# Variants of an antibody Fv against archaeal Rpo5

The target was Rpo5, a subunit of the archaeal DNA-directed RNA polymerase. Its modelled binding site comprised a helix, neighbouring strands and a short connecting loop.

Target sequence: MPRKFDVLEHELVPKHVLLSKEEANRLLKAMGLKKSELPWIYSTDPVARALKAKPGDVIMIIRQSPTAGESVAFRLVMRG

Starting Fv: VH: QVQLQESGPGLVKPSETLSLTCTVSGFSISRNNLHWVRQAPGKGLEWLGVIHTNGATFYNTPFTSRLTISVDTSKNQFSLKLSSVTAADTAVYYCARLDNGYLYHWGQGTLVTVSS VL: EIVLTQSPDFQSVTPKEKVTITCRASQSVNINLHWYQQKPDQSPKLLIKHAALSQSGIPSRFSGSGSGTDFTLTINSLEAEDAATYYCQQSRSSPWTFGQGTKLEIK

Predicted complex (target, then binder):
Amino acid sequence: MPRKFDVLEHELVPKHVLLSKEEANRLLKAMGLKKSELPWIYSTDPVARALKAKPGDVIMIIRQSPTAGESVAFRLVMRG
Amino acid sequence: QVQLQESGPGLVKPSETLSLTCTVSGFSISRNNLHWVRQAPGKGLEWLGVIHTNGATFYNTPFTSRLTISVDTSKNQFSLKLSSVTAADTAVYYCARLDNGYLYHWGQGTLVTVSS
Amino acid sequence: EIVLTQSPDFQSVTPKEKVTITCRASQSVNINLHWYQQKPDQSPKLLIKHAALSQSGIPSRFSGSGSGTDFTLTINSLEAEDAATYYCQQSRSSPWTFGQGTKLEIK
């Protein structure tokens, strides 16, 4: 039987935030980006499933570096 | 429901060690990055450092030799020690929790005065 | 270290005016720039996160924009309760740094 993990709580996984439609629009506008320019994550990905993300949603990824800096990346959710 | 509360002596003599404790409720300190920030009277905010969930610490450059941040998970507390204090270390000290890349939950702050 | 320089340092403002506060970073912080409000004798309060995202419960008159090195906090129609000191803060790299602050006072 497949084992369900709470992937969002694993300390080695970066923080993932499912953005609202409004939040995604504001943030992409601020960066001068279109959704079509974002790297993808499939809706079948364990993280996308845990967030209940649907195709067309945008996930923001926040990584803590070993030197206390943060990096932010974005993924467009695609049908998988 | 989330609370952070600073505690410790309000007065510290020059050359001694300033020691503060942040007691938290409503979250587990073992799953959160925990920060100290201070503000000298009439001045701006100054980031002191962070302790990450894996126990790694990072300190602002002027404090690397004097500052220690540590956790006590059994008491849901984390602490700050700042050695060899001077009058320049007089400030309100805040503990804060990182939430999604930003400092959202802050303690009330506690004033520490360095004076003989 | 990334230095954040705010402008102006001080501004006397009239209610209902549009107020603009800027934050310039000495090197790119991408969108890792956040805005806080601090009223006298209070802890800082997060207003805007990641350059442009409003924190929950923040009045819609507050907005943020920018990326890279140049950022703006806008208060579209100032209210008397908005008299406070405002700080930008970057989380792009250690050490985390704050701007020097912008104090808004009511005329």
């Amino acid at each position: 039987m497949p084992r369900k993990f709470d992937v969002l709580e694993h300390e080695l996984v970066p923080k993932h935030v499912l953005l609202s439609k409004e939040e995604a629009n504001r943030l992409l506008k601020a960066m001068g980006l279109k959704k079509s320019e974002l790297p993808w994550i499939y809706s079948t990905d364990p993280v996308a499933r845990a967030l209940k993300a649907k195709p067309g949603d945008v996930i923001m990824i926040i990584r803590q570096s070993p030197t206390a800096g943060e990096s932010v990346a974005f993924r467009l959710v695609m049908r998988g | 429901q989330v609370q952070l509360q600073e505690s410790g002596p309000g007065l510290v003599k020059p050359s001694e060690t300033l020691s503060l404790t942040c007691t938290v409720s409503g979250f587990s300190i073992s799953r959160n990055n925990l920060h100290w920030v201070r503000q000298a009277p009439g001045k701006g905010l100054e980031w002191l450092g962070v302790i990450h969930t894996n126990g790694a610490t990072f300190y602002n450059t002027p404090f690397t030799s004097r500052l220690t941040i540590s956790v006590d998970t059994s008491k849901n507390q984390f602490s700050l020690k700042l050695s060899s204090v001077t009058a320049a270390d007089t400030a309100v000290y805040y503990c804060a929790r990182l939430d999604n890349g930003y400092l959202y939950h802050w303690g009330q702050g506690t004033l520490v005065t360095v004076s003989s | 270290e990334i230095v954040l320089t705010q402008s102006p340092d001080f501004q006397s403002v009239t209610p209902k005016e549009k107020v603009t506060i800027t934050c310039r970073a000495s090197q790119s912080v991408n969108i890792n720039l956040h805005w806080y409000q601090q009223k006298p004798d209070q802890s800082p309060k997060l207003l805007i996160k990641h350059a442009a995202l409003s924190q929950s419960g923040i009045p819609s008159r507050f907005s943020g924009s920018g990326s890279g090195t140049d950022f703006t906090l806008t208060i579209n129609s100032l209210e008397a309760e908005d008299a406070a000191t405002y700080y930008c803060q970057q989380s792009r790299s250690s050490p985390w740094t704050f701007g020097q602050g912008t104090k808004l006072e009511i005329k």

Every structure and binding outcome described here was computed, and none was measured. Residues were numbered sequentially along each chain. Each round modified the best design so far, called the reference, and was compared with it.

## Round 1: light R92H

Light R92H produced essentially unaltered predicted binding, and the starting design remained the reference. Light Arg92 had only grazed target Gly69 and Glu70, whereas histidine formed a backbone-to-backbone hydrogen bond with Glu70. Such a bond needs no particular side chain, which may explain the tolerance.

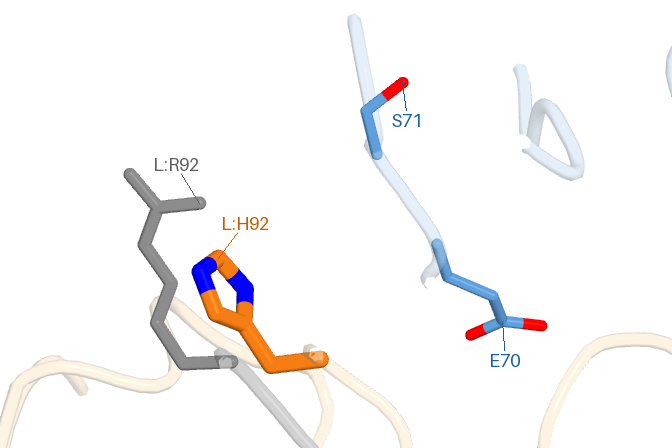
Light R92H beside target Glu70 and Ser71, with the old side chain gray, the new one orange and target residues blue. Each close-up shows one of several predicted models, with close polar atoms joined by dashes; the text follows the consensus of the predictions, so the two can differ.

## Round 2: heavy F58Y + light H50F

Introduced together, heavy F58Y + light H50F improved the predicted affinity, and both were carried forward. Heavy Tyr58 kept the phenylalanine's contacts with target Pro66, Thr67 and Ala68 and added a hydrogen bond to the Pro66 backbone. Light Phe50 settled against target Met60, Ile62 and Val72, a hydrophobic patch that the more polar histidine had only skimmed. This round could not separate their contributions.

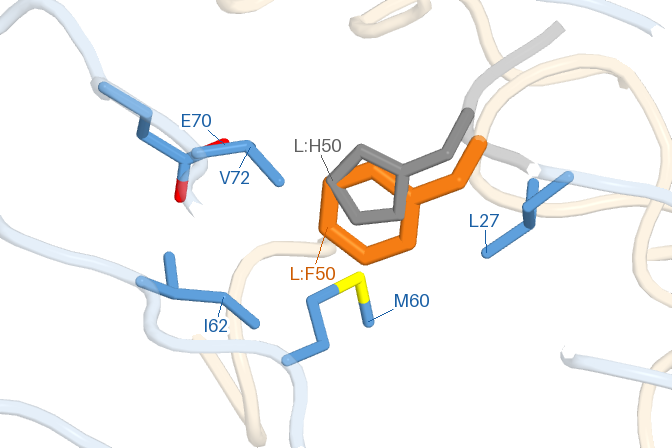
Light H50F with target Leu27, Met60, Ile62, Glu70 and Val72.

## Round 3: heavy Y102F + light F50Y

The verdict on heavy Y102F + light F50Y was unchanged predicted binding, and neither was kept. Heavy position 102 made no stable target contact with either ring. Light Tyr50 still covered the hydrophobic patch and added a hydrogen bond to target Glu70, perhaps offset by lost heavy-chain contacts with target Ala68 and Val17.

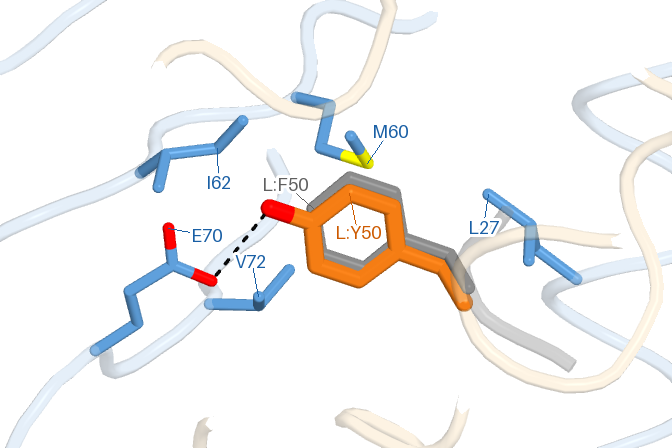
Light F50Y with target Met60, Ile62, Glu70 and Val72.

## Round 4: heavy H52N + light F50H

Heavy H52N + light F50H produced weaker modelled binding, and the reference stood. The shorter heavy Asn52 lost the histidine's contact with target Ala68. Light His50 hydrogen-bonded to target Glu70 but retained only Met60 of the hydrophobic patch. Reduced packing at either position could have been responsible.

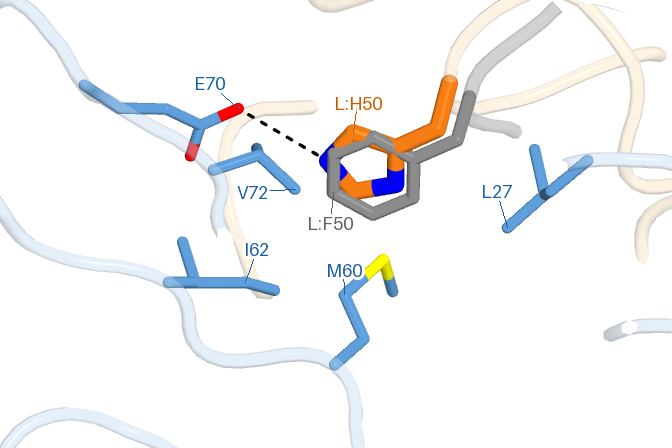
Light F50H with target Met60, Ile62, Glu70 and Val72.

## Round 5: light N32S

Introduced into the binder, light N32S conserved the predicted affinity and was not retained. Light Asn32 had hydrogen-bonded to the backbone of target Glu70. The pose shifted, but serine still bonded to that residue and lay against it, suggesting that either small polar side chain could serve.

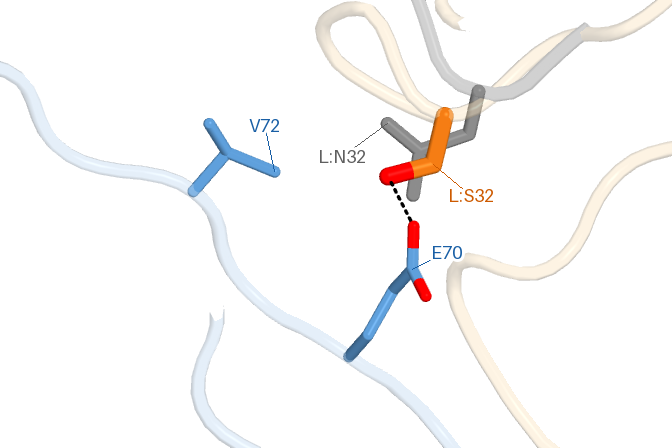
Light N32S with target Glu70 and Val72.

## Round 6: light S94G

The verdict on light S94G was improved predicted binding, and it entered the reference. Light Ser94, in CDR-L3, had rested against target Ala68, whereas glycine only brushed that region. Heavy Trp47 now reached Ala68, while heavy His52 left it and took over from heavy Tyr58 in contacting target Pro66 and bonding to its backbone. Removing the side chain may have let the target loop sit better against the heavy chain.

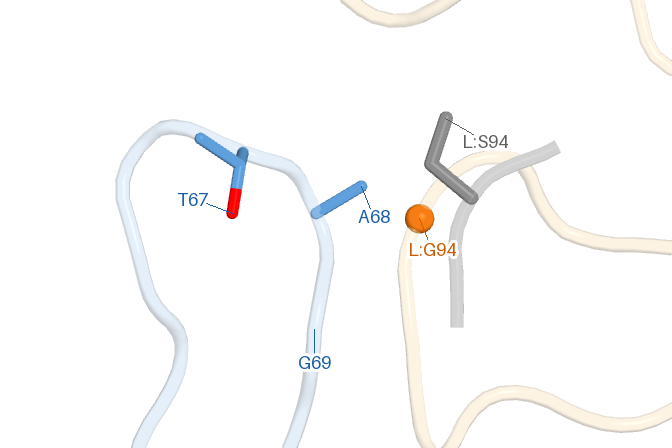
Light S94G with target Thr67, Ala68 and Gly69.

## Round 7: light N32Y

Light N32Y produced much weaker predicted binding and was discarded. Tyrosine lay along target Glu70, Ser71 and Val72, bonding to the backbone of Val72 where asparagine had bonded to that of Glu70. Light Arg92 lost its hydrogen bonds to target Glu70, and light Ser67 its bond to target Ala30. The bulky ring apparently disrupted more than its new contacts repaid.

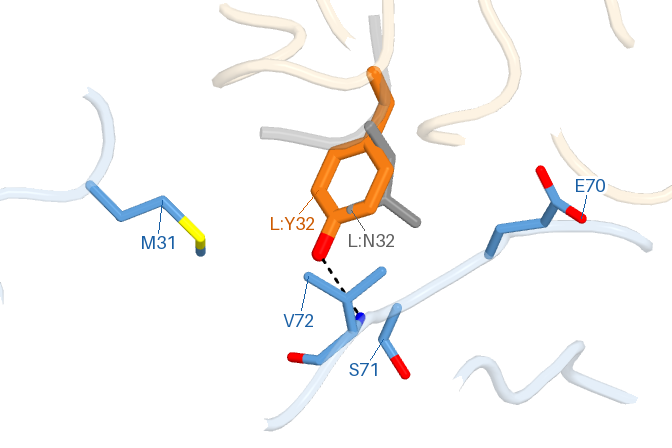
Light N32Y with target Met31, Glu70, Ser71 and Val72.

## Round 8: light G94T + light W96V

Introduced together, light G94T + light W96V severely compromised the computed affinity, and both were dropped. Light Trp96 had bonded to the backbone of target Ala68 and packed against Ala68 and Glu70; valine made no lasting contact. Light Thr94, like glycine, scarcely met the target. The pose shifted, and heavy Trp47 lost target Ala68. Both the missing indole and the added bulk at position 94 may have contributed.

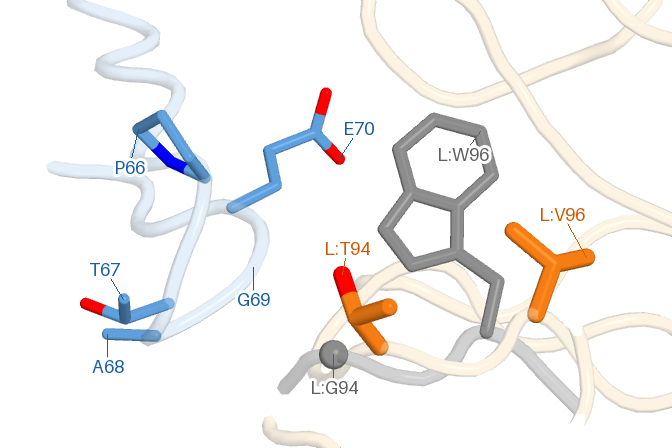
Light G94T + light W96V with target Pro66 through Glu70.

## Round 9: heavy N33D

The verdict on heavy N33D was improved predicted binding, making this variant the reference. Heavy Asn33, in CDR-H1, had hydrogen-bonded to target Gln64, which aspartate hardly reached. Elsewhere, light Asn32 gained a hydrogen bond to target Glu70. The local contacts did not explain the improvement.

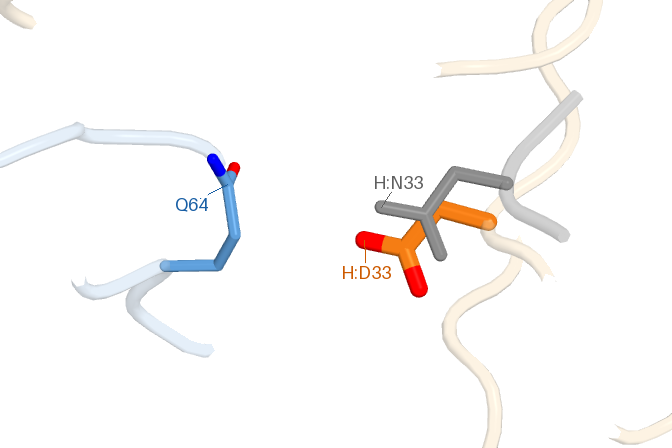
Heavy N33D with target Gln64.

## Round 10: light I31Y

Light I31Y produced weaker modelled binding and was set aside. Light Ile31 had nestled among target Leu27, Met31 and Phe74, but tyrosine retained only Met31, and light Ser67 lost its bond to the target Ala30 backbone. A compact aliphatic side chain probably fitted this nonpolar surface better than a long, polar-tipped ring.

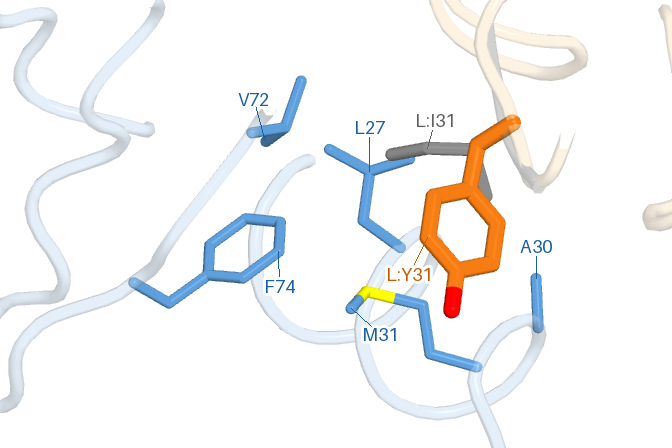
Light I31Y with target Leu27, Ala30, Met31 and Phe74.

## Round 11: light S91G

Introduced into the binder, light S91G sharply lowered the predicted affinity, so serine stayed. Glycine preserved the backbone-to-backbone bond with target Glu70 but lost the serine's packing and its additional hydrogen bond to that residue. The hydroxyl was probably an important partner for the carboxylate, although glycine may also have loosened the loop.

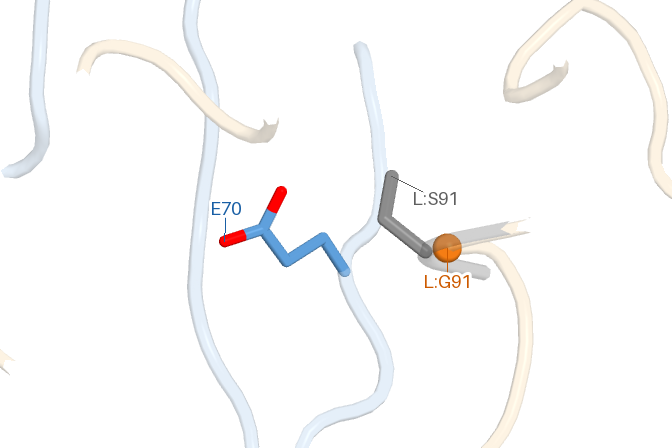
Light S91G with target Glu70.

## Round 12: heavy G101K + light G94S

The verdict on heavy G101K + light G94S was greatly reduced predicted binding, and neither was adopted. Heavy Gly101 had lain close to target Ile62, Gln64 and Glu70; in a shifted pose, lysine instead grazed target Leu8, His16 and Val17. Light Ser94 regained target Ala68, while heavy Trp47 lost it and heavy His52 lost its bonds to the target backbone. Undoing round 6 probably accounted for some of the decline, but the lysine's share was not isolated.

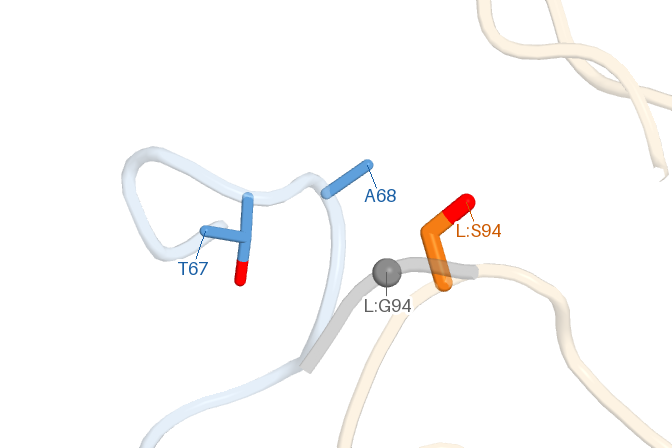
Light G94S with target Thr67 and Ala68.

## Round 13: heavy G101H

Heavy G101H produced weaker predicted binding, leaving the reference in place. Of the glycine's marginal contacts, histidine kept only target Ile62. Heavy Leu98 lost target Gln64, and light Asn32 lost a hydrogen bond to target Glu70, suggesting little room for a large side chain at this point in CDR-H3.

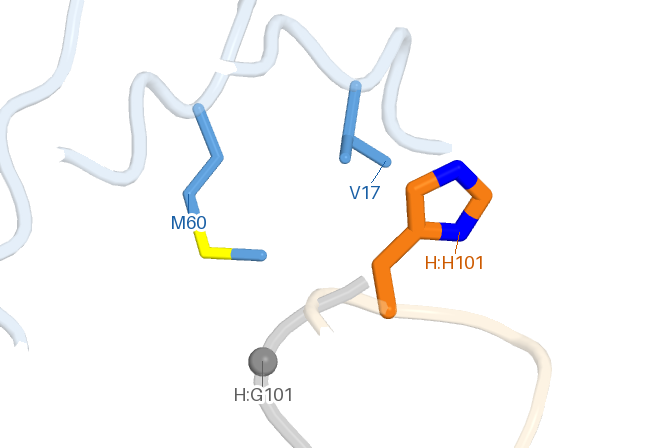
Heavy G101H with target Val17 and Met60, the old binder superimposed on the new pose.

## Round 14: heavy H52Y + light H34K

Introduced together, heavy H52Y + light H34K compromised the expected affinity and were not kept. Like histidine, heavy Tyr52 contacted target Leu12 and Pro66 and bonded to the Ser65 backbone, but it exchanged the Pro66 backbone bond for one to Ala68. Light Lys34 formed a salt bridge with target Glu70, which light His34 had hardly touched, and heavy Leu98 lost target Gln64. Extra bulk or the cost of burying a charge may have outweighed the salt bridge.

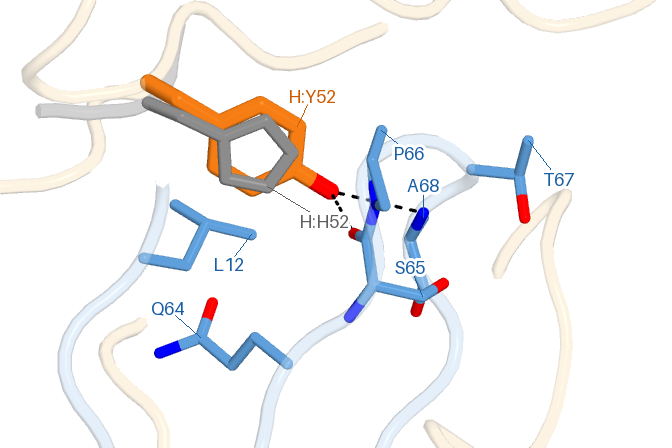
Heavy H52Y with target Leu12 and Gln64 through Ala68.

## Round 15: heavy Y58F

The verdict on heavy Y58F was essentially unchanged predicted binding, and tyrosine stayed. Phenylalanine kept the contact with target Thr67 but not Ala68. The hydroxyl thus appeared dispensable, hinting that light Phe50 drove the gain in round 2, although the surrounding contacts had since changed.

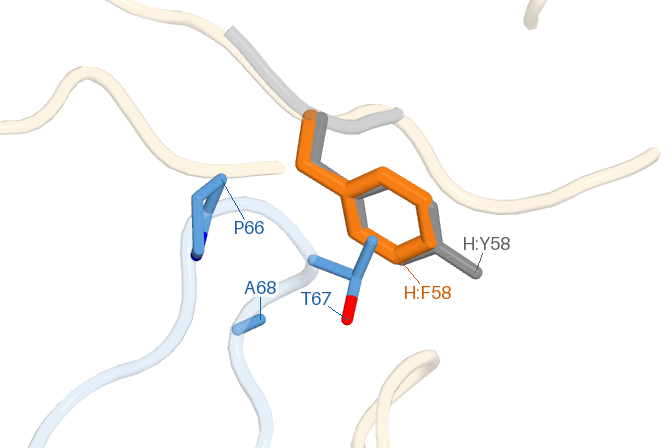
Heavy Y58F with target Pro66, Thr67 and Ala68.

## Round 16: heavy Y58L

Heavy Y58L produced far weaker computed binding and was rejected. Leucine lost the tyrosine's contacts with target Thr67 and Ala68. Heavy Trp47 also lost Ala68, and heavy His52 its bonds to the backbone of target Ser65 and Pro66. Since phenylalanine had been tolerated, an aromatic ring here seemed to hold the target loop against neighbouring heavy-chain residues.

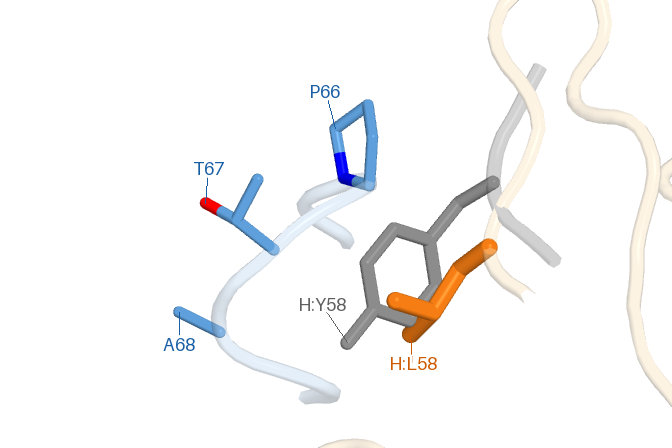
Heavy Y58L with target Pro66, Thr67 and Ala68.

## Heavy N33D + heavy F58Y + light H50F + light S94G

The best design overall was the reference from round 9, which carried these four changes and was predicted to bind far better than the start, with a confidently modelled interface.

Final Fv: VH: QVQLQESGPGLVKPSETLSLTCTVSGFSISRNDLHWVRQAPGKGLEWLGVIHTNGATYYNTPFTSRLTISVDTSKNQFSLKLSSVTAADTAVYYCARLDNGYLYHWGQGTLVTVSS VL: EIVLTQSPDFQSVTPKEKVTITCRASQSVNINLHWYQQKPDQSPKLLIKFAALSQSGIPSRFSGSGSGTDFTLTINSLEAEDAATYYCQQSRSGPWTFGQGTKLEIK

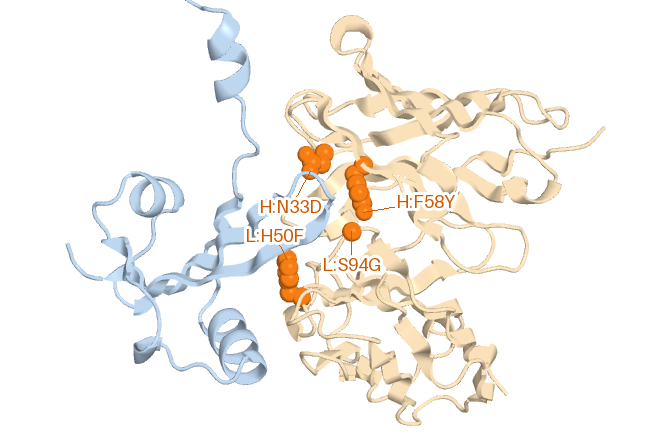
The whole final complex, with the target pale blue, the binder pale orange and side chains differing from the start as orange spheres.

The predictions favored a binder that gripped the target from Ser65 to Glu70, often through its backbone. Target Glu70 was best served by small polar residues, serine at light 91 and asparagine or serine at light 32, along with the backbone of light 92. Light Trp96 spanned target Ala68 and Glu70, while heavy Trp47, heavy His52 and an aromatic ring at heavy 58 held the loop region, with light Gly94 apparently leaving it room. Aspartate was preferred to asparagine at heavy 33, for unclear reasons.

On the adjacent hydrophobic surface, the predictions favored isoleucine at light 31 against target Leu27, Met31 and Phe74, and phenylalanine or possibly tyrosine at light 50 against target Met60, Ile62 and Val72. They disfavored large rings at light 31, light 32 and heavy 101, glycine at light 91 and leucine at heavy 58. Replacing light Trp96 or heavy His52 also fared poorly, though only paired changes tested this. A new hydrogen bond or salt bridge did not by itself ensure tighter predicted binding.